The starting design was a 122-residue nanobody (VHH) directed at a quercetin dioxygenase-like cupin family protein from Streptosporangiaceae, or possibly one domain of it.

Target sequence: MRRSTLAEHGDGISLPGYRVESGGVSTLPPGQISHNRGPHTHPDPEIFLILSGTGRIHLDGEVSGFAAGDVLIVEAGEDHHLEAVTEVVTTWLHLEPAP

Starting nanobody: QWQLVESGGGLVQAGGSLRLSCTASGFTSRTRFIGWYRQTAGNEREWVAAIFRNGITSYADSVKGRFTISRDNAKNTVYLQMNSLKPEDTAVYYCAADVPNELNGYETDDYWGQGTPVTVSS

The predicted pose of the binder on its target:
Amino acid sequence: MRRSTLAEHGDGISLPGYRVESGGVSTLPPGQISHNRGPHTHPDPEIFLILSGTGRIHLDGEVSGFAAGDVLIVEAGEDHHLEAVTEVVTTWLHLEPAP
Amino acid sequence: QWQLVESGGGLVQAGGSLRLSCTASGFTSRTRFIGWYRQTAGNEREWVAAIFRNGITSYADSVKGRFTISRDNAKNTVYLQMNSLKPEDTAVYYCAADVPNELNGYETDDYWGQGTPVTVSS
């Protein structure tokens, strides 16, 4: 997983070899857990831009915290899920290989 | 609604080849990718190969150069050609289709087949 902050990305965010397939903004209630329905490894990367709140990201058996202003780049093949501690507002971008 | 059926698994000697097939029913234009995963005893399923809606393929590092994924849209079938097989490729191979969640766009739903066992003997 790549991590940074929104403050570091005034020139934009990219992942070489990929393009945005879809994206949006979602609100996760406190205690919400993503990907609670099975395996979480994917061939596609996903980018989270944390707009507000705090939570934890579980990645390949490791747990780390996140907060507003964080940029989380989950790379292809990484097993992940998010856990909201407070209400979390995040953008999300699903990526696909670029032609 | 969704049904995926794998076939083509079996016993093969190291250095050999197998072709797995995944026939899917219920696929829609919303399917983001169809992928092959594998699982050894006591471990989580791991991604090995995927073909995206745009036709571009992606591979885990452990299989690059040896495995090739392809798709026949007329048959709703995805193939995994496995060449230069090694004993460490021994696993149950699963086909999966990844579809955006209707209620929560940052999540996706994976629809799985029953799996096809592959054994590579030395």

All structures and binding effects here are computed predictions, not experimental findings. Numbering is sequential along each chain and follows no antibody scheme.

Much of the nanobody's footing came from two target prolines. Its Phe33, Trp47, Ala50 and Phe52 gathered around target Pro43, while Phe52, Asn54 and Ile56 met target Pro97. Binder Arg32, Arg53 and Asp109 formed salt bridges with target Asp44, Glu21 and Arg37, respectively, and framework Tyr37 hydrogen-bonded to the backbone of target Thr41. Every mutation below was in the binder, and each design was built on and compared with the baseline, meaning the best design up to that point.

## Design 1: Position 110

Asp110→Ala shortened a CDR3 residue that had no consistent contact with the target. The prediction was a setback, and the mutation was dropped. No reliable pose emerged, and the starting contacts do not explain the loss.

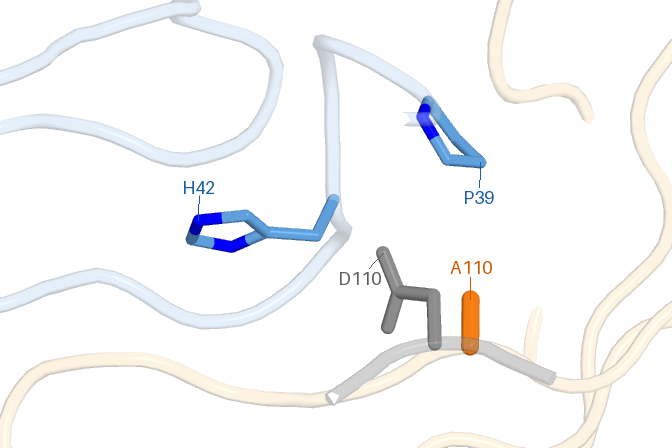
Asp110→Ala near target Pro39 and His42, with the old side chain in gray, the new one in orange and target residues in blue. Throughout, dashed lines are the polar contacts of just the one model drawn; the text goes by what most predictions agree on, which may be fewer bonds.

## Design 2: Positions 33, 52 and 56

Phe33→His + Phe52→Arg + Ile56→Phe changed residues that together covered target Pro43, Asp44, Pro97 and Pro99. With these in place, predicted binding was far worse than the baseline's. The binder could not be placed with confidence. More polar side chains may suit this proline-rich surface poorly, though no single mutation could be blamed.

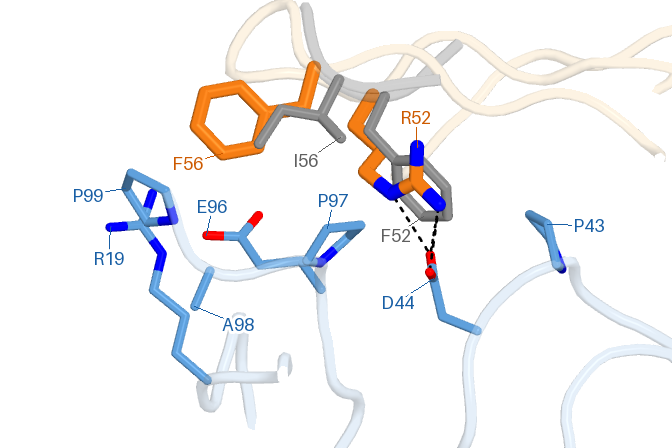
Phe52→Arg and Ile56→Phe with target Pro43, Asp44, Pro97 and Pro99.

## Design 3: Position 110

Asp110→Phe put an aromatic ring where the aspartate had lacked a steady partner. It seemed binding-neutral in the model and was not kept. The ring lay against target Pro39, and binder Glu107 gained a hydrogen bond to the backbone of target His35, but binder Asp98 came near the like-charged target Asp44. Since phenylalanine was tolerated and alanine was not, bulk may have compensated for losing the aspartate.

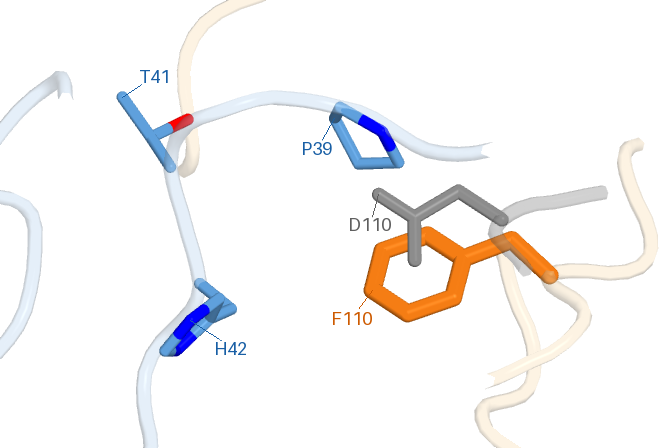
Asp110→Phe with target Pro39, Thr41 and His42.

## Design 4: Position 109

Asp109→Tyr replaced the CDR3 residue that paired with target Arg37. Predicted affinity was level with the baseline, which stayed. The tyrosine rested on target Pro39, while binder Arg32 and Glu107 gained hydrogen bonds to target His94 and the His35 backbone, respectively. These may have offset the lost salt bridge.

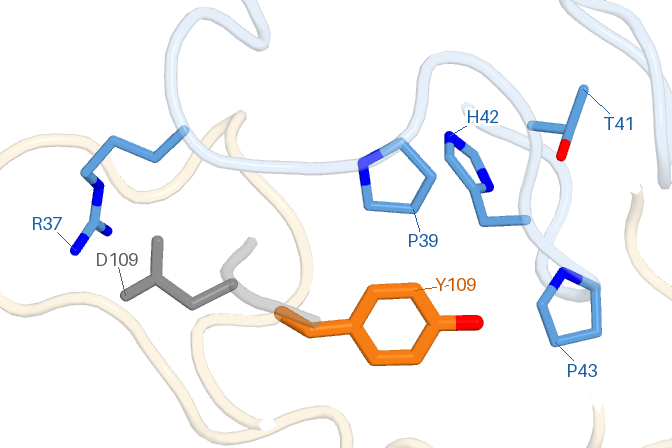
Asp109→Tyr with target Arg37, Pro39 and Thr41.

## Design 5: Position 107

Glu107→His altered a CDR3 residue that only grazed target Ile33, Ser34 and His35. It was likely a setback for binding, according to the model, and was discarded. Without a dependable pose, those faint contacts gave no clear reason.

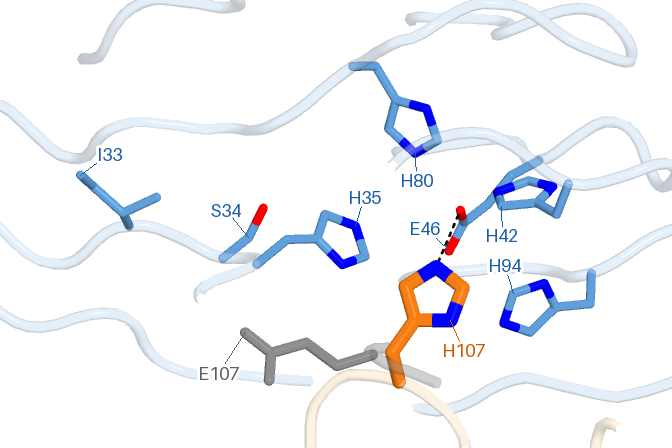
Glu107→His with target Ile33, Ser34 and His35.

## Design 6: Positions 32, 106 and 109

This design combined Arg32→Thr + Tyr106→Phe + Asp109→Trp. Arg32 had paired with target Asp44 and leaned on Glu21 and His94, Tyr106 had brushed target Ser34, and Asp109 had paired with target Arg37. With all three mutations, the target was predicted to be engaged less well than by the baseline. The pose was uncertain. Removing the salt bridges was a plausible cause, but the effects were not separated.

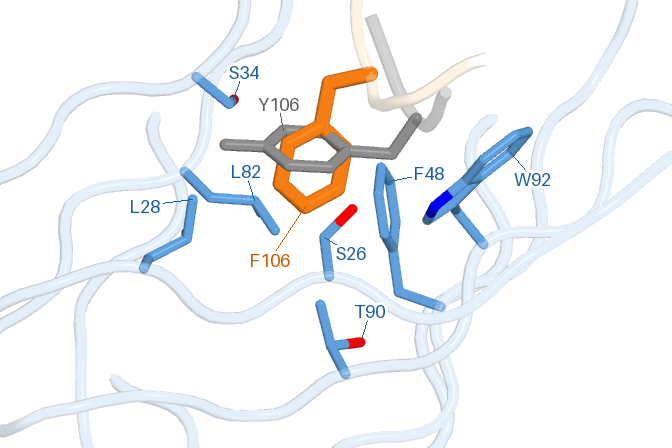
Tyr106→Phe with target Leu28, Ser34, Phe48 and Trp92.

## Design 7: Position 52

Phe52→Asn replaced the CDR2 ring spanning target Pro43, Asp44 and Pro97. The change seemed to hurt computed binding and was not kept. No trustworthy pose resulted. Proline rings pack well against aromatic faces, and a small polar amide probably could not supply that surface.

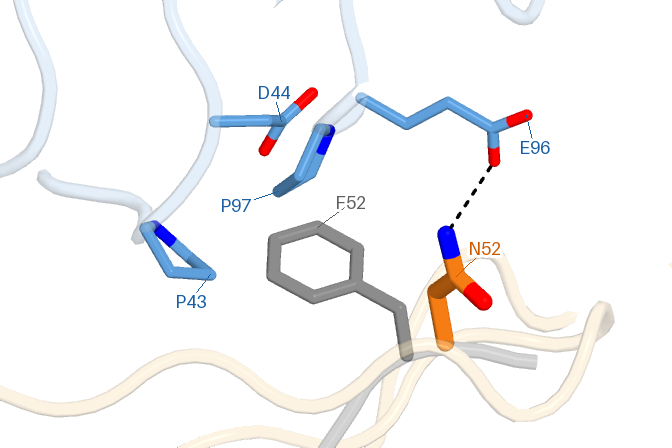
Phe52→Asn with target Pro43, Asp44, Glu96 and Pro97.

## Design 8: Position 32

Arg32→Thr, now alone, removed the CDR1 side chain that reached target Glu21, Asp44 and His94. The variant lost predicted affinity against the baseline. Its placement was unresolved, but threonine presumably lacked the length and positive charge to serve this acidic patch. This mutation could therefore have accounted for the loss in design 6.

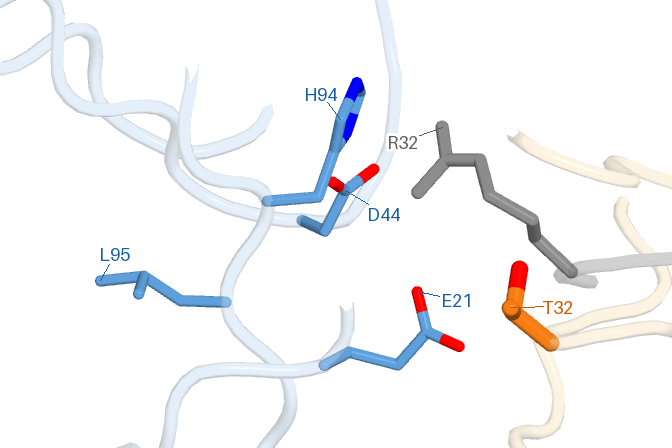
Arg32→Thr with target Glu21, Asp44, His94 and Leu95.

## Design 9: Positions 105 to 107

Gly105→Phe + Tyr106→Met + Glu107→Asn rewrote a loosely engaged stretch of CDR3. The glycine had no steady partner, and the other two skimmed the target around Ser34. The prediction was a wash, so the baseline stood. Phe105 met target Trp92, Met106 settled against target Ser34, Phe48 and Leu82, and Asn107 remained peripheral. The loop could thus reach a hydrophobic patch, although the contacts do not explain why no gain followed.

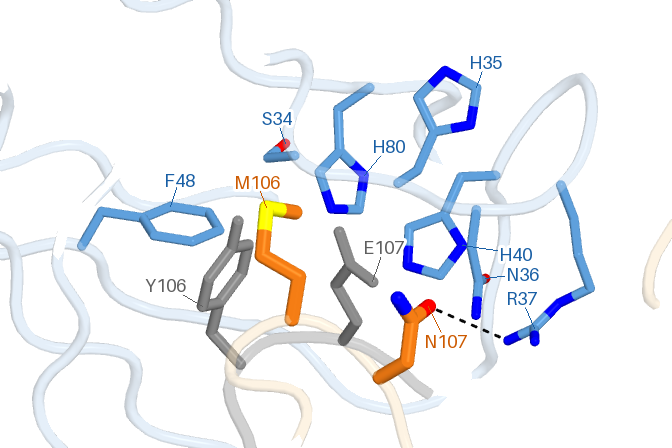
Tyr106→Met and Glu107→Asn with target Ser34, His35 and Phe48.

## Design 10: Positions 58, 101 and 106

Ser58→Lys + Asn101→Gln + Tyr106→Met changed two residues without stable contacts and the tyrosine that brushed target Ser34. With these in place, predicted binding was far better, and this design became the baseline.

The pose shifted. Lys58 lay against target Pro97, and Gln101 still had no regular partner. Met106 nestled against target Leu28, Phe48 and Trp92, its backbone hydrogen-bonding to His94. Binder Arg32 gained a hydrogen bond to the backbone of target Leu95, and the backbone of framework Arg45 took over from Tyr37 in bonding to target Thr41. Flexible, nonpolar methionine plausibly suited the hydrophobic patch, but it had also appeared in the neutral design 9, so the credit belongs to the combination.

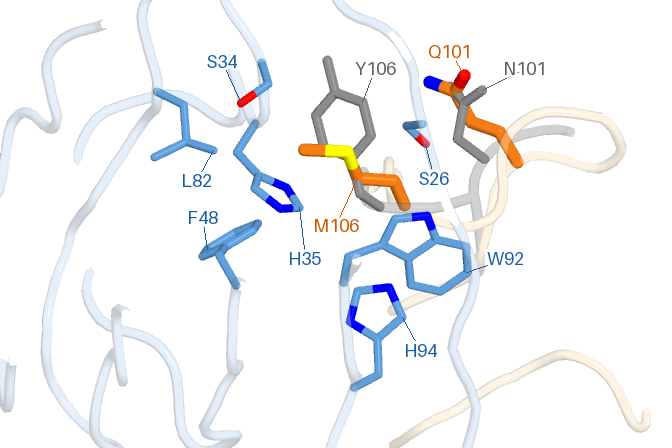
Tyr106→Met and Asn101→Gln with target Ser34, Phe48, Trp92 and His94.

## Design 11: Position 52

Phe52→Arg put a charge in place of the ring that still covered target Pro43, Asp44 and Pro97. It appeared to hurt predicted binding severely and was rejected. No pose could be assigned reliably. Together with the asparagine result, this suggested that nonpolar packing mattered more here than a possible charge pair with target Asp44.

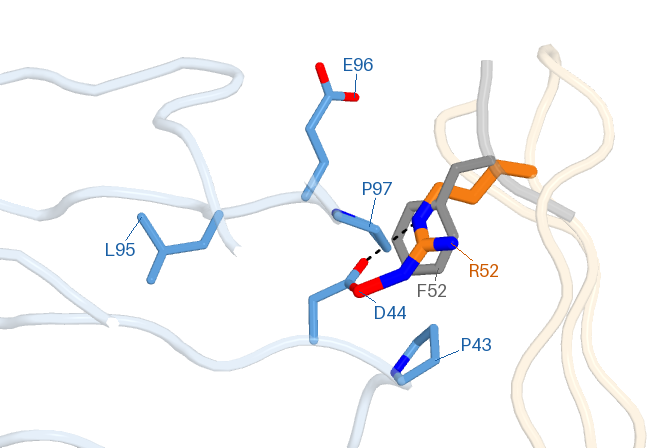
Phe52→Arg with target Pro43, Asp44, Glu96 and Pro97.

## Design 12: Positions 32, 53 and 107

Arg32→Gln + Arg53→Ser + Glu107→Asp altered three charged residues. Both arginines had paired with target Glu21, Arg32 also with target Asp44, and Glu107 had held target Ser34 and His35. The result was a large loss of predicted affinity against the baseline. The model gave no settled pose. Stripping positive charge from opposite the acidic patch probably contributed, and the shorter acid at 107 may have too.

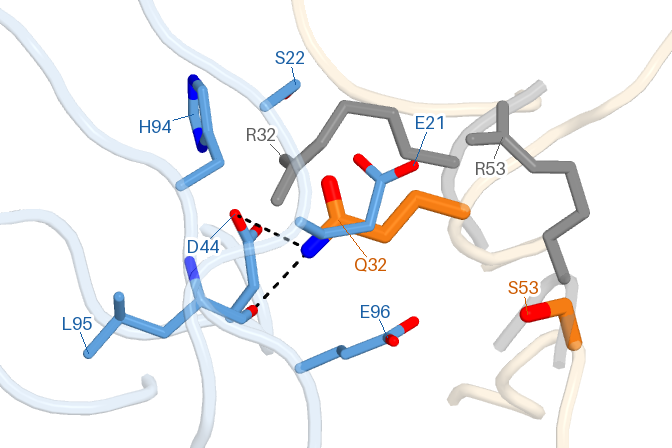
Arg32→Gln and Arg53→Ser with target Glu21, Asp44 and His94.

## Design 13: Positions 52, 58 and 105

The mutations were Phe52→Leu + Lys58→Trp + Gly105→Met. Phe52 had covered target Pro43, Asp44 and Pro97, Lys58 had touched that same Pro97, and the Gly105 backbone had bonded to target His94. The set was a predicted setback and was dropped.

In a shifted pose, Leu52 met target Glu96, Trp58 covered target Pro43 and Pro97, and Met105 reached target Trp92. Binder Arg32 gained a hydrogen bond to target His94 but lost its links to Glu21 and the Leu95 backbone. The new packing may not have repaid those losses and the missing phenyl ring.

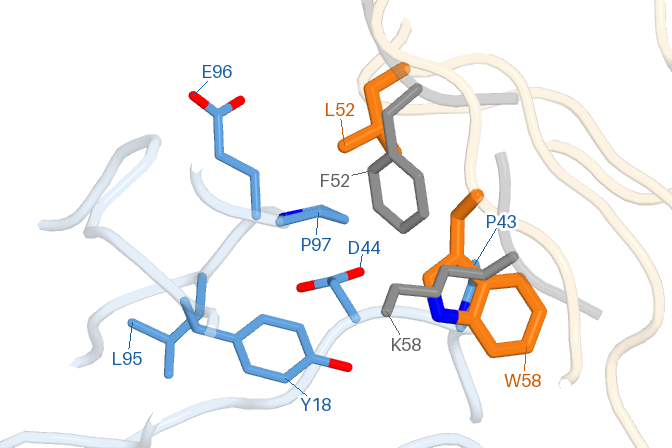
Lys58→Trp and Phe52→Leu with target Pro43, Glu96 and Pro97.

## Design 14: Position 105

Gly105→Pro replaced the glycine whose backbone bonded to target His94. With proline in place, the modelled binder engaged the target better, and the mutation joined the baseline. Pro105 kept the backbone bond and added contact with target Trp92. Its ring probably supplied compact packing and may also have stiffened CDR3 in a suitable shape.

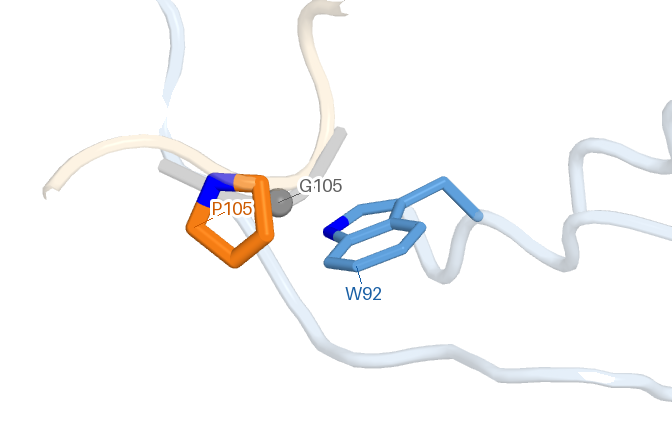
Gly105→Pro with target Trp92.

## Design 15: Positions 33, 54 and 98

This design carried Phe33→Leu + Asn54→Met + Asp98→Ile. Phe33 had rested on target Pro43 and Asp44, Asn54 had bonded to the backbone of target Pro97, and Asp98 had paired with target Arg37 while lying near Asp44. The trio seemed to hurt computed binding badly, leaving the baseline unchanged.

Leu33 kept the same partners, Met54 lost steady contact, and Ile98 touched target His42. The backbone bond between binder Arg45 and target Thr41 also disappeared. Lost polar anchoring may explain the decline, though no mutation was isolated.

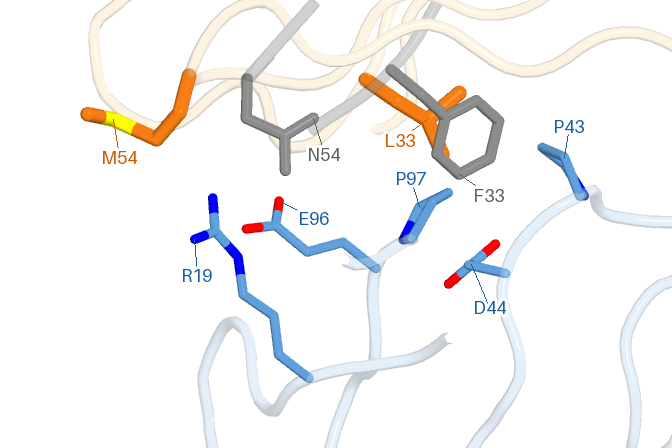
Phe33→Leu and Asn54→Met with target Pro43, Asp44 and Pro97.

## Design 16: Position 98

Asp98→Asn neutralized the CDR3 acid that paired with target Arg37 but sat close to target Asp44. The variant gained predicted affinity and became the baseline. Asn98 made only glancing contact with target Arg37, which now formed a salt bridge with binder Asp110, and binder Glu107 gained a hydrogen bond to target Ser34. The similarly sized amide probably relieved repulsion from target Asp44 while another acid took over the charge pair.

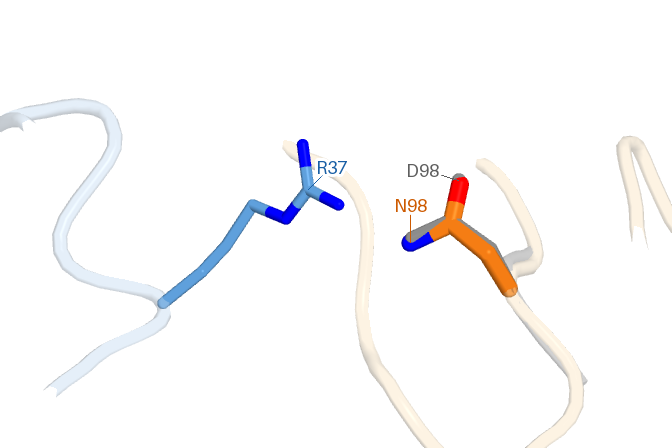
Asp98→Asn with target Arg37.

## Design 17: Positions 52, 108 and 110

Phe52→Arg + Thr108→Asp + Asp110→Gln affected two regions. Phe52 had covered target Pro43, Asp44, Glu96 and Pro97, while Thr108 and Asp110 had held target Arg37, with Asp110 also bonding to target His40. The prediction was a major setback, and the baseline stood. No credible pose was obtained. Phe52→Arg had been very costly alone and could explain this result, leaving the other two mutations unjudged.

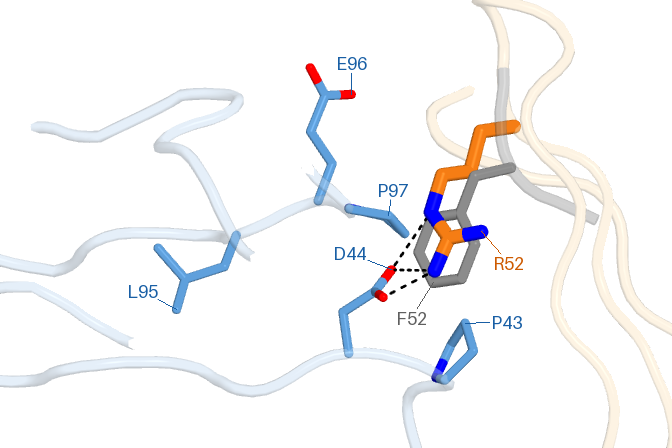
Phe52→Arg with target Pro43, Asp44, Glu96 and Pro97.

## Design 18: Position 33

Phe33→Tyr added a hydroxyl to the ring lying on target Pro43 and Asp44. With it in place, the target was predicted to be engaged about as well as by the baseline, so it was not adopted. Tyr33 retained the packing and hydrogen-bonded to target Arg37 and Asp44, but binder Thr108 lost its bond to that arginine. This exchange, and the cost of removing water from a hydroxyl, may have cancelled any benefit.

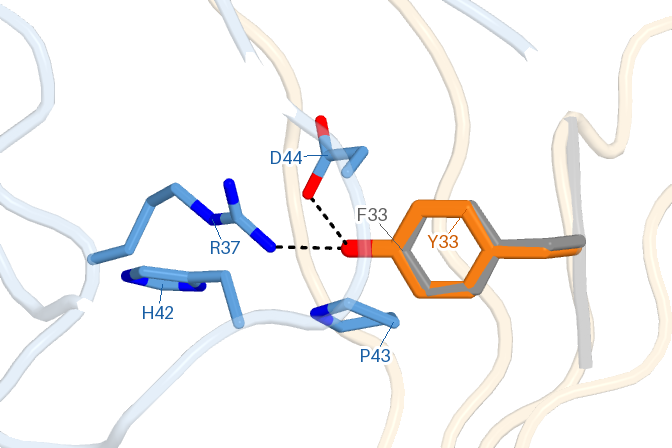
Phe33→Tyr with target Arg37, His42, Pro43 and Asp44.

## The best design and what the target wants

Design 16 was the best overall, with far better predicted binding than the start. It carried Ser58→Lys + Asp98→Asn + Asn101→Gln + Gly105→Pro + Tyr106→Met, and its interface was modelled with confidence.

Final nanobody: QWQLVESGGGLVQAGGSLRLSCTASGFTSRTRFIGWYRQTAGNEREWVAAIFRNGITKYADSVKGRFTISRDNAKNTVYLQMNSLKPEDTAVYYCAANVPQELNPMETDDYWGQGTPVTVSS

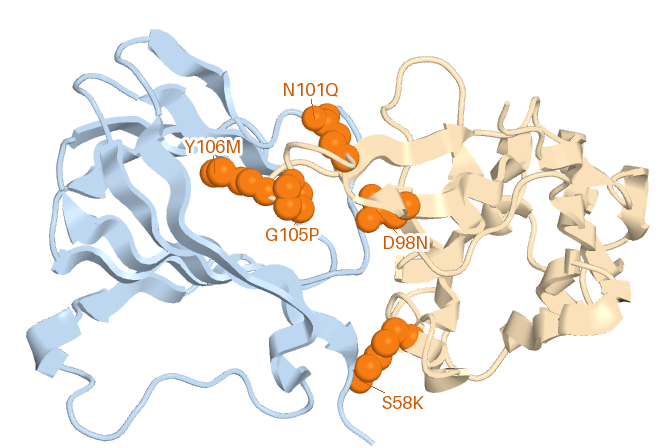
The whole final complex, with the target in pale blue, the binder in pale orange and side chains that differ from the start as orange spheres.

The predictions favor a largely aromatic, nonpolar cover over target Pro43 and Pro97, built from binder Phe33, Trp47, Ala50, Phe52 and Ile56 and edged by Asn54 and Lys58. Phenylalanine was preferred at 52, while 33 also accepted tyrosine. Beside this cover, they favor a long, positive side chain at binder position 32, where arginine reached target Glu21 and Asp44.

In CDR3, the favored arrangement has proline at 105 against target Trp92, methionine at 106 against target Leu28 and Trp92, and both backbones bonded to target His94. It also has a neutral amide at 98, glutamate at 107 for target Ser34 and His35, and Thr108 and Asp110 as partners for target Arg37.

The predictions argue against arginine or asparagine at binder position 52, a short neutral residue at 32, and an acid at 98 near target Asp44. Histidine at 107 and alanine at 110 were also disfavored in the starting design. Extra contacts alone were a poor guide, since aromatic rings at 109 or 110 reached target Pro39 without improving predicted affinity.